# Sequence variants of a 63-residue minibinder against the DMP19 C-terminal domain-containing protein

The target was the bacterial DNA mimic protein DMP19 C-terminal domain-containing protein.

Target sequence: MADGERPGKRYWSVVKPIWGAISICDGPDEFLQQFRLVPPATGHLFAAHWCQSEVRNGGLRQFFSNSTGVLAPEALVGFRAIGLAEWYDVLAEAMRFFGNPYPRNQSIRRRLLADYDRLQEKAEYPFSTLDDRFDAWLHSEPDRWERVADGFADGQQS

Starting binder, the first parent sequence: MRRRKMSKEEVEELKEELREYLKTGLLPENFERYVRKVIEEGDPNQLSFWLKQVRIWMEFLRD

A model of the two together, with the target as the first chain:
């Protein structure tokens, strides 16, 4: 099983059938309409995948600024369901920057980030410590996200 | 900290690789739309991010 057990392969197999069926770039209504149709475990992995991939690429600010930020509430639920308590806490805290309810509209999130930049006398982004916590968890073991996600996917085979 | 500086040449290389994937016809239809928008807009972080997603998708096709 060594060749077939590459980290991440098992969770990818769960999301592969619907990977192209859920739009993350066409606004909140399209996303929510499509997301509600998938099995819960698949949805958890889908949202968690996109969130962690954005954060690994450019941090929480990139995630919230991009269209992918539309799924932050689903990623939060997904992190809890998968058992990612540290990432759950990081994302929940970061989402508080945007208020309640969380603005699924990308333009609103970008405006809030731009307003923060303009009003700050010192340029310290609200996510730098949270990015560090995300990264510390991620890098504490090799392939940690992939192994946890695969484990969750395996638990759904019953 | 996660900022990346890319030359104009590096940005065009990312765009060209994405264009090659588009030509294959193997991407999901919504991925094709996203990739075209990202190429047109030219933001380096978005190009980098979407290239990773497309590479993962193409890896799935081999498996």

No binding was measured here: the structures and the effects on affinity described below all come from computation.

## 1. R3M, I56N, E59L

The first variant carried three substitutions in the binder: R3M in the N-terminal loop, and I56N and E59L in helix 3. Together they were predicted to be neutral, and the parent sequence was kept. Arg3 had made no steady contact, and Met3 only grazed Asn57 of the target. Ile56 had rested against the target's Trp12, and Asn56 still did. Glu59 had formed a salt bridge with the target's Arg6; Leu59 kept contact with Arg6 but gave up the charge pairing. Binder residues Asn30 and Tyr34 also lost hydrogen bonds to Gly20 and Ser23. These losses had little predicted cost as a set, which suggests that the Glu59 salt bridge contributed modestly at most.

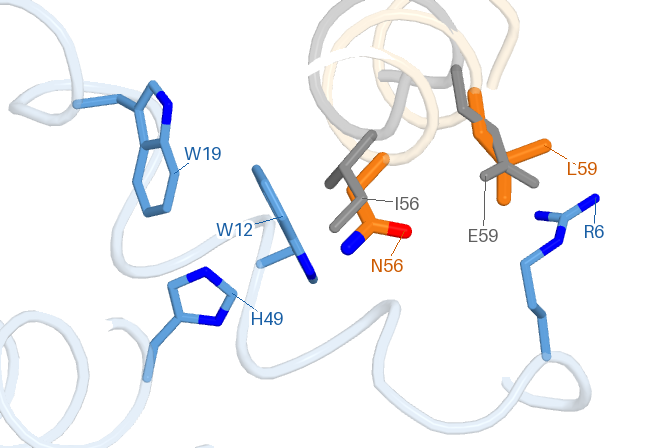
Close-up of I56N and E59L, with the old side chains in gray, the new ones in orange, and target residues Arg6, Trp12, Trp19 and His49 in blue. Dashes in these pictures mark polar contacts in a single prediction; the description keeps to bonds found in a majority of the models.

## 2. F31M, F60H

This variant combined F31M in helix 2 with F60H near the end of helix 3. It ranked about level with the parent sequence, which was retained. Phe31 had sat against two target tryptophans, Trp19 and Trp50, whereas Met31 made only slight contact with Trp19. Phe60 had covered Trp12 and the target's Lys16. His60 stayed against Trp12, and the binder backbone at this position gained a hydrogen bond to Lys16. Histidine is aromatic as well as polar, which may be why it could replace phenylalanine beside a tryptophan.

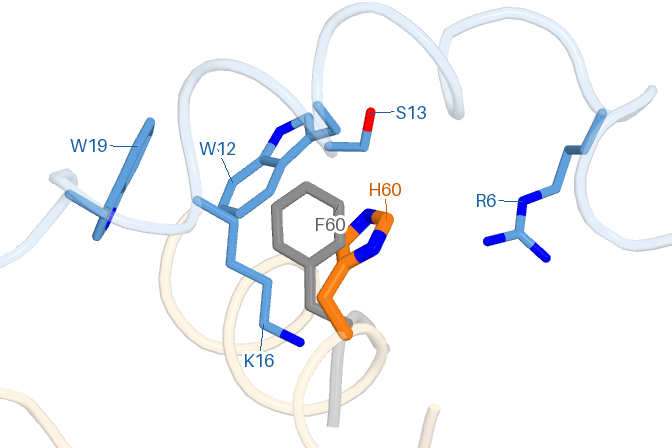
Close-up of F60H, with target residues Arg6, Trp12, Ser13, Lys16 and Trp19.

## 3. W50Y, Q53M

Two helix 3 substitutions were made, W50Y and Q53M. The variant was expected to be a weaker binder, so neither was carried forward. The binder's Trp50 had faced the target's own Trp50; Tyr50 touched Cys25 instead. Gln53 had made hydrogen bonds to the target's His49 and Ser53 while lying against Trp50. Met53 reached Trp19 and Trp50 but could not form those hydrogen bonds. Contacts from Tyr34, Gln46 and Phe49 were thinned out too. The loss of polar pairing at position 53 is a plausible contributor, though the two substitutions were not separated.

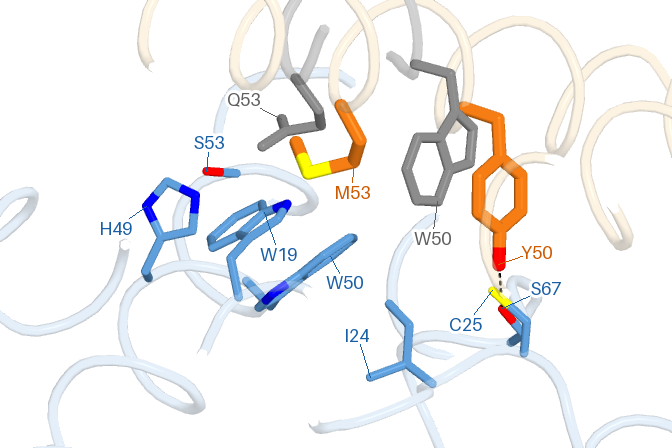
Close-up of W50Y and Q53M, with target residues Trp19, Ile24, Cys25, His49, Trp50, Ser53 and Ser67.

## 4. F49I, F60H

F49I, in the middle of helix 3, was paired with F60H. Predicted affinity increased greatly, and the variant became the new parent sequence. Phe49 had spread over the target's Trp50, Ser53, Glu54 and Asn57. Ile49 gave up Trp50 and kept the other three. His60 remained on Trp12, with its side chain now hydrogen-bonded to Arg6 and its backbone to Lys16. Elsewhere the binder's Asp43 formed a salt bridge with Arg110, and Asn45 and Gln46 settled against Gln62 and Asn66. F60H had been part of a neutral pair in variant 2, so F49I may account for much of the gain. One inference is that a smaller nonpolar side chain fitted this surface better, but F49I was not tested alone.

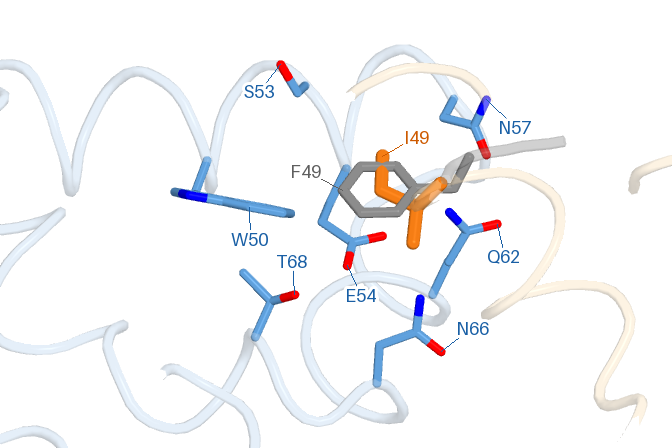
Close-up of F49I, with target residues Trp50, Ser53, Glu54, Asn57, Gln62, Asn66 and Thr68.

## 5. R3N, Y34Q, I56F

The new parent sequence received R3N in the N-terminal loop, Y34Q in helix 2 and I56F in helix 3. The variant ranked higher, and all three substitutions were carried forward. Arg3 had been hydrogen-bonded to the backbone of Asn57, and Asn3 kept only light contacts nearby. Tyr34 had merely rested on Cys25. Gln34 lay against Ser23 and Cys25, and its side chain made hydrogen bonds to Ser23 and to the backbone of Ile24 and Cys25. Phe56 widened the contact with Trp12 to include Trp19 and His49. The extra polar pairing at 34 and the larger aromatic at 56 could each have helped; the variant does not divide the credit.

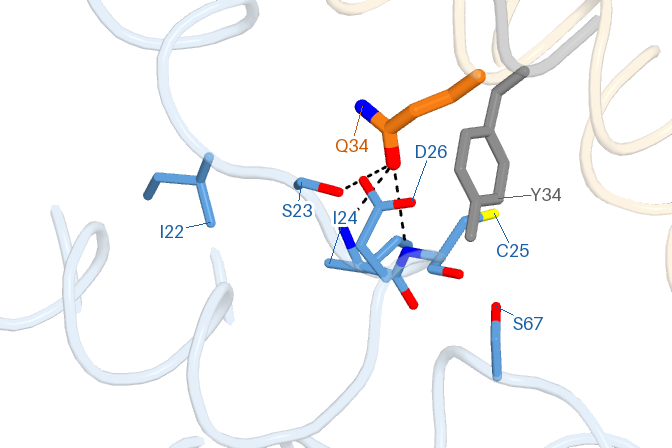
Close-up of Y34Q, with target residues Ile22, Ser23, Ile24, Cys25, Asp26 and Ser67.

## 6. Q46A, K52S, H60Y

Three helix 3 positions were changed, with Q46A, K52S and H60Y. The combination was predicted to be neutral, and the parent sequence stood. Gln46 had been hydrogen-bonded to Ser67, through both its side chain and its backbone, and had touched Asn66; Ala46 kept only a trace of the Asn66 contact. Lys52 had lain along Asn57, which Ser52 scarcely reached. Tyr60 kept Trp12 and added Lys9. The new contact at 60 may have offset the losses at 46 and 52, although the net result cannot show this.

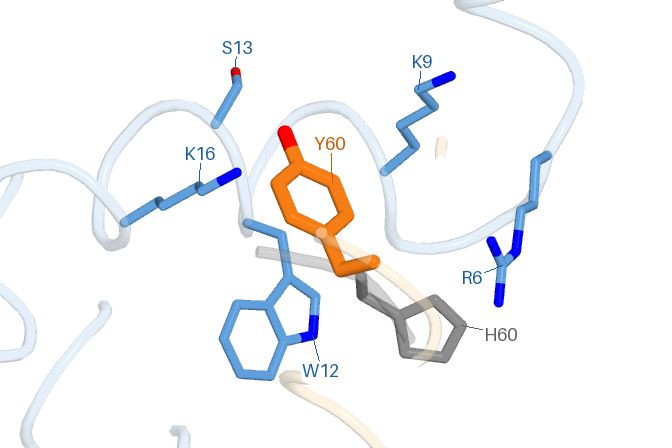
Close-up of H60Y, with target residues Arg6, Lys9, Trp12, Ser13 and Lys16.

## 7. R33E, K37R, S48N

This variant brought R33E and K37R in helix 2 together with S48N at the start of helix 3. It was expected to be a weaker binder and was not adopted. Arg33 had formed a salt bridge with the target's Asp26, and Glu33 made no steady contact. Arg37 kept the salt bridge that Lys37 had made with Asp26 but lost the hydrogen bond to the backbone of Cys25. Ser48 had been hydrogen-bonded to Asn57, and Asn48 was not. A negative charge at position 33 would be expected to repel Asp26, which may explain part of the decline.

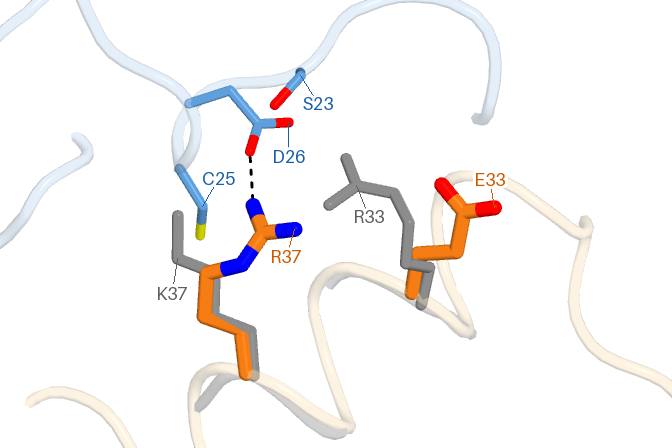
Close-up of R33E and K37R, with target residues Ser23, Cys25 and Asp26.

## 8. Q34W, N45V, K52Q

Q34W in helix 2 was combined with N45V and K52Q in helix 3. The variant ranked lower than the parent sequence, which stayed in place. Gln34 had held Ser23, Ile24 and Cys25 through hydrogen bonds. Trp34 covered more of the target, from Gly20 to Cys25, but made none of those bonds. Val45 kept the contact with Gln62 and the backbone hydrogen bond to Asn66, and Gln52 still lay against Asn57. With positions 45 and 52 little altered, the lost polar pairing at 34 is the likeliest reason, as an inference.

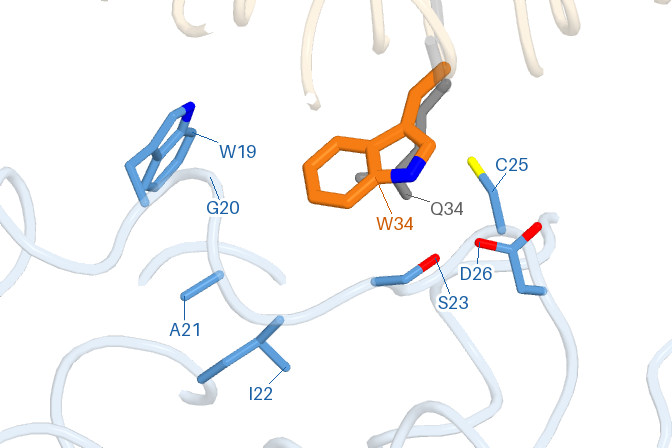
Close-up of Q34W, with target residues Trp19, Gly20, Ala21, Ile22, Ser23, Cys25 and Asp26.

## 9. Q34E, H60Y

Here Q34E in helix 2 accompanied H60Y in helix 3. The pair was expected to reduce affinity severely, and the parent sequence was unchanged. Glu34 kept the hydrogen bonds to Ser23 and to the backbone of Ile24 and Cys25, losing only its contact with the Ser23 side. Tyr60 touched Lys9 and Trp12, much as it had in the neutral variant 6. That comparison points towards Q34E, yet the contact changes were too small to explain so large a drop. The negative charge introduced close to Asp26 is one possible cause.

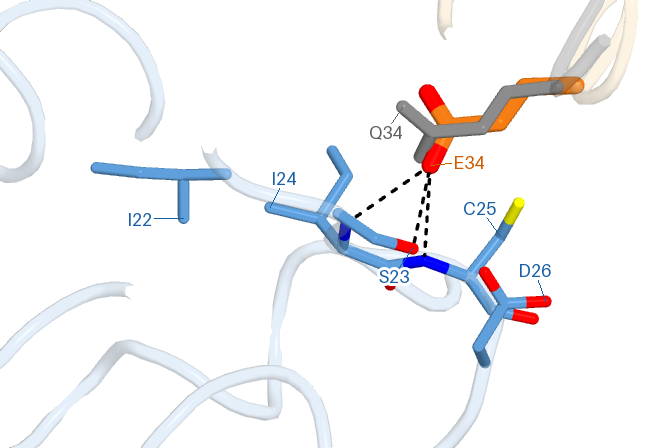
Close-up of Q34E, with target residues Ile22, Ser23, Ile24, Cys25 and Asp26.

## 10. N30Q, F31L, N45A

The substitutions were N30Q and F31L in helix 2 and N45A in helix 3. Predicted affinity decreased, and none was kept. Asn30 had been hydrogen-bonded to the backbone of Gly20; the longer Gln30 bonded to the backbone of Ala21 instead and rested on both residues. Leu31 held Trp19 and added Gly20. Ala45 retained the contact with Gln62 and the backbone hydrogen bond to Asn66. Leu61 of the binder moved off Trp12 and Trp19, but the same loss occurred in the neutral variant 6. The contacts therefore gave no clear reason for the decline.

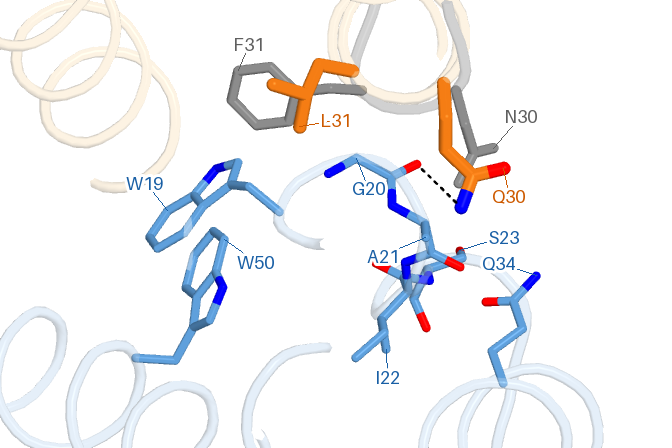
Close-up of N30Q and F31L, with target residues Trp19, Gly20, Ala21, Ile22, Ser23, Gln34 and Trp50.

## 11. N45E, Q46R

Neighbouring residues at the start of helix 3 were changed by N45E and Q46R. The variant was predicted to be strongly deleterious, and the parent sequence remained. Asn45 had touched Gln62 while its backbone was hydrogen-bonded to Asn66; Glu45 kept only Gln62. Gln46 had contacted Asn66 and formed two kinds of hydrogen bond with Ser67, of which Arg46 kept one. Variant 6 had tolerated the loss of most contacts at position 46, so missing contacts there are not a sufficient explanation. The two new charges on a mostly polar, uncharged patch may have been the greater problem.

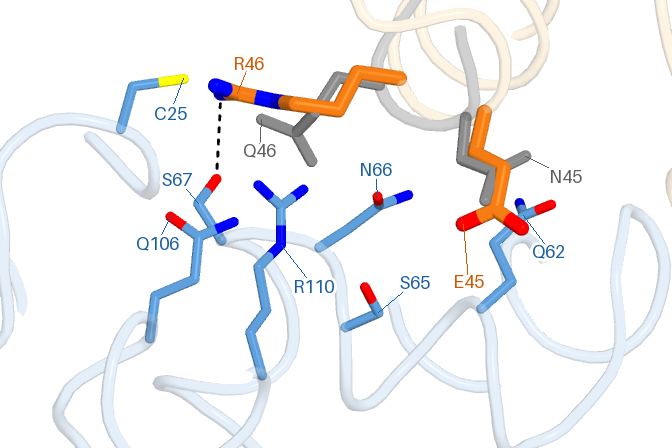
Close-up of N45E and Q46R, with target residues Cys25, Gln62, Ser65, Asn66, Ser67, Gln106 and Arg110.

## 12. Q46H, R62Y

Q46H in helix 3 was joined by R62Y in the C-terminal loop. This variant was predicted to be neutral and did not replace the parent sequence. His46 remained against Asn66, gained contact with Ser67 and kept one hydrogen bond to it. Arg62 had only brushed Lys16, and Tyr62 did the same. Histidine is polar, like the glutamine it replaced, which fits the small effect at this site. Position 62 appeared to lie at the margin of the interface.

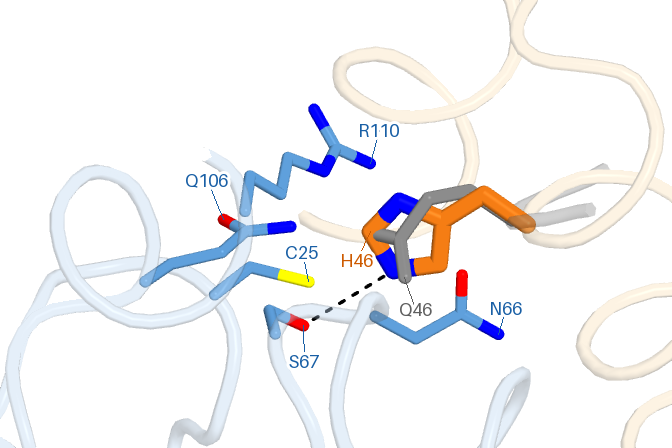
Close-up of Q46H, with target residues Cys25, Asn66, Ser67, Gln106 and Arg110.

## 13. I49R, H60D

Two helix 3 contacts were altered by I49R and H60D. The variant was expected to be a far weaker binder, and the parent sequence was retained. Ile49 had lain against Ser53, Glu54 and Asn57, and His60 against Trp12. With Arg49 and Asp60 in place, the model no longer settled on a reliable arrangement of the two proteins, so no new contacts can be described. Each substitution put a charge where an uncharged or aromatic side chain had been, a plausible source of the disruption. Which of them mattered more is unknown.

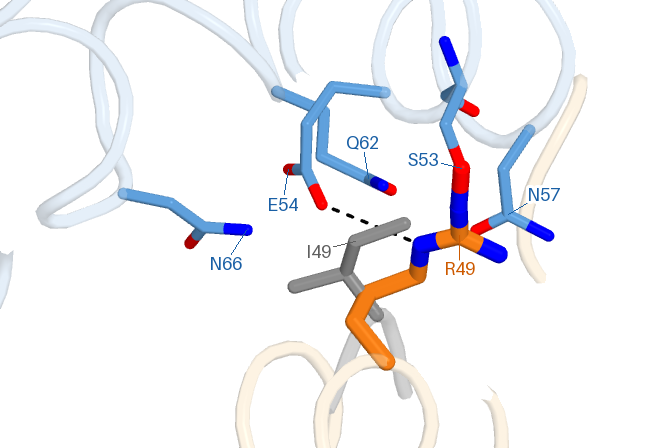
Close-up of I49R, with target residues Ser53, Glu54, Asn57, Gln62 and Asn66.

## 14. F31Y, N45Y, W50H

This variant held F31Y in helix 2, with N45Y and W50H in helix 3. It was expected to be a stronger binder and became the new parent sequence. Tyr31 stayed on Trp19. Tyr45 kept the contact with Gln62 and the backbone hydrogen bond to Asn66. The binder's Trp50 had touched Ile24 and the target's Trp50; His50 kept only the latter. Gains included contact between Asn30 and Gly20 and between Gln53 and Trp19, while Phe56 lost Trp19. The listed contacts changed too little at the three sites to account for the improvement or to assign it to one of them.

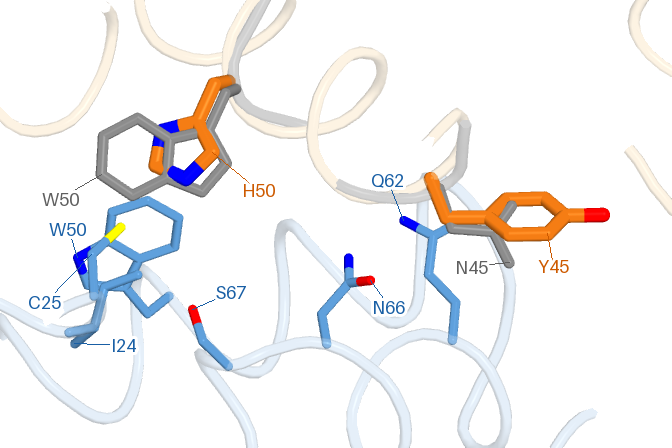
Close-up of N45Y and W50H, with target residues Ile24, Cys25, Trp50, Gln62, Asn66 and Ser67.

## 15. R2Q, Y45D, H50L

R2Q in the N-terminal loop was combined with Y45D and H50L in helix 3. The variant ranked far lower, and the parent sequence was kept. Arg2 had made no steady contact, and Gln2 only skimmed Arg61. Tyr45 had engaged Gln62 and Asn66; Asp45 formed a salt bridge with Arg110 instead. His50 had rested on Trp50, which Leu50 did not reach. The binder also shifted on the target, and the salt bridge between Arg33 and Asp26 disappeared. The new charge pair evidently did not make up for the rest, and swapping an aromatic for an acid at 45 may have been costly.

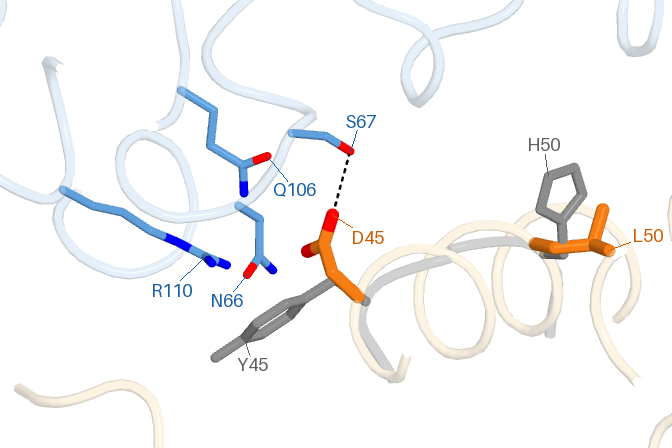
Close-up of Y45D and H50L, with the old binder laid onto the new pose and target residues Asn66, Ser67, Gln106 and Arg110.

## 16. R33A, Y45F

The pair here was R33A in helix 2 and Y45F in helix 3. It was predicted to be neutral, leaving the parent sequence as it was. Ala33 could not form the salt bridge that Arg33 had made with Asp26, and Lys37 lost its hydrogen bond to the backbone of Cys25. Phe45 preserved both the contact with Gln62 and the backbone hydrogen bond to Asn66. Phenylalanine differs from tyrosine only by a hydroxyl group, so that group was probably not essential at position 45.

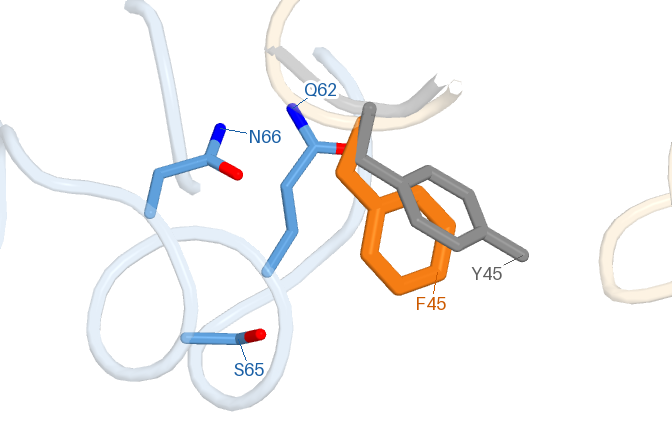
Close-up of Y45F, with target residues Gln62, Ser65 and Asn66.

## 17. M6F, Y31M, Q53E

M6F lay in the N-terminal loop, Y31M in helix 2 and Q53E in helix 3. The variant ranked level with the parent sequence, which was not replaced. Neither Met6 nor Phe6 made steady contact with the target. Met31 held Trp19 as Tyr31 had. Glu53 kept the hydrogen bonds to His49 and Ser53 and the contacts with Trp19 and Trp50, and also lay against His49. Retaining that polar pairing may be why the change at 53 was tolerated.

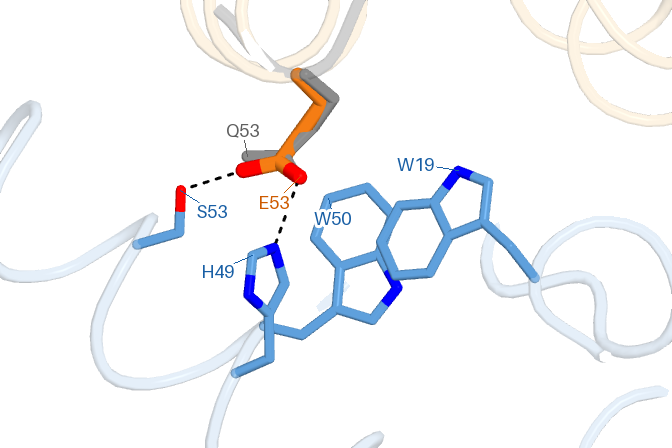
Close-up of Q53E, with target residues Trp19, His49, Trp50 and Ser53.

## 18. N3G, I49F, H60N

N3G in the N-terminal loop was introduced with I49F and H60N in helix 3. Predicted affinity decreased greatly, and the parent sequence was retained. Position 3 had no steady contact before or after. Phe49 touched the same four residues as Ile49 had: Trp50, Ser53, Glu54 and Asn57. Asn60 stayed on Trp12 but lost His60's contact with Arg6 and its backbone hydrogen bond to Lys16. Gln46 and Ser48 also lost hydrogen bonds to Ser67 and Asn57. The bulkier ring at 49 may have disturbed these neighbours, although H60N could have contributed.

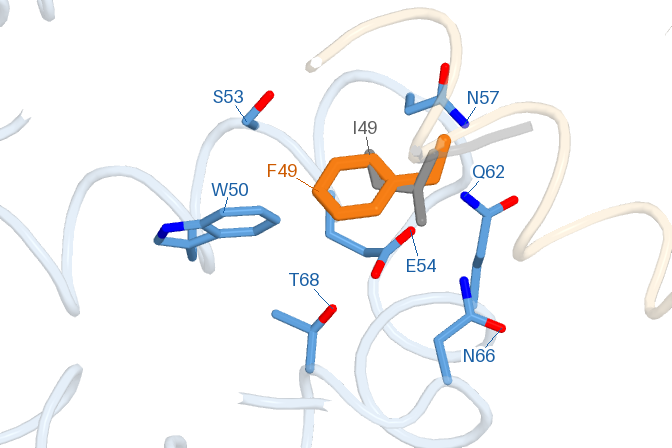
Close-up of I49F, with target residues Trp50, Ser53, Glu54, Asn57, Gln62, Asn66 and Thr68.

## 19. R2Y, Y45I, I49P

R2Y in the N-terminal loop was combined with Y45I and I49P in helix 3. The variant was predicted to be neutral, and the parent sequence stood. Arg2 had made no steady contact, whereas Tyr2 lay against Gly58, Gly59 and Asp131 and was hydrogen-bonded to Asp135. Ile45 kept Gln62 and the backbone hydrogen bond to Asn66, and added contact with Asn66. Pro49 held Glu54, reached Gln62 and lost Trp50, Ser53 and Asn57. New contacts at position 2 may have balanced the losses at 49.

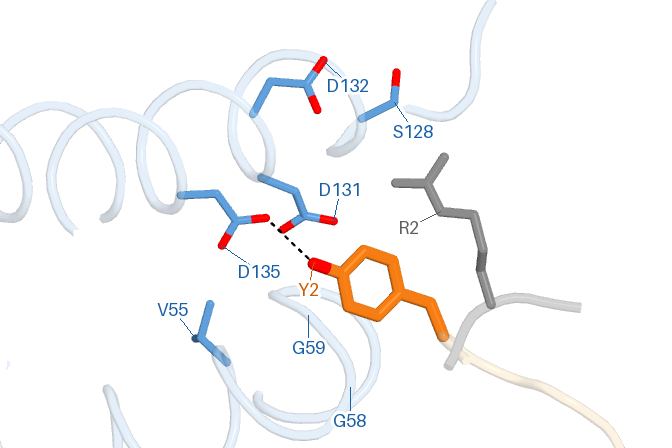
Close-up of R2Y, with target residues Val55, Gly58, Gly59, Ser128, Asp131, Asp132 and Asp135.

## Final design

The best design overall was variant 14, predicted to be a far stronger binder than the starting sequence. It carried R3N, F31Y, Y34Q, N45Y, F49I, W50H, I56F and F60H.

Final binder sequence: MRNRKMSKEEVEELKEELREYLKTGLLPENYERQVRKVIEEGDPYQLSIHLKQVRFWMEHLRD

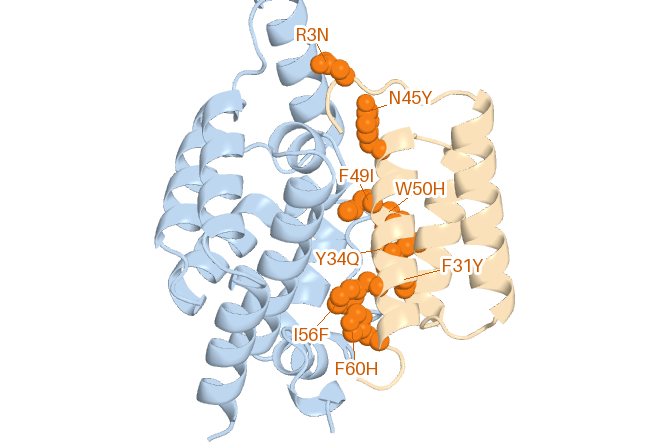
The whole final complex, with the target in pale blue, the binder in pale orange, and the side chains that differ from the start as orange spheres.

## What this target wants from a binder

The predictions favored a binder whose helix 3 supplied most of the interface, with helix 2 supporting it. Because substitutions were tested in groups, these lessons remain provisional.

At position 49, against Trp50, Ser53, Glu54 and Asn57, the predictions favored isoleucine. Phenylalanine gave way to it in a much improved variant and returned in a much poorer one. Arginine appeared in a failed combination, while proline was tolerated in one neutral variant.

At position 34, beside Ser23, Ile24 and Cys25, they favored an uncharged polar side chain such as glutamine. Tryptophan and glutamate both accompanied losses, the glutamate loss being large.

At position 45, beside Gln62 and Asn66, tyrosine was in the best design, and phenylalanine and isoleucine appeared in neutral variants. Acids were best avoided, since aspartate and glutamate each featured in a large decline. Position 46 was more forgiving, with alanine and histidine both found in neutral variants.

The tryptophans Trp12 and Trp19 were met by aromatic or other nonpolar side chains. Position 31 accepted phenylalanine, tyrosine or methionine. Position 56 held phenylalanine in the best design, and position 60 suited histidine or tyrosine better than the aspartate and asparagine seen in poor combinations. At position 53, the predictions favored side chains able to hydrogen-bond with His49 and Ser53, as glutamine and glutamate did.

Near Asp26, a positive charge at 37 was kept throughout. Arginine at 33 was dispensable in one neutral variant, but glutamate there accompanied a loss, so added negative charge in this region is best avoided.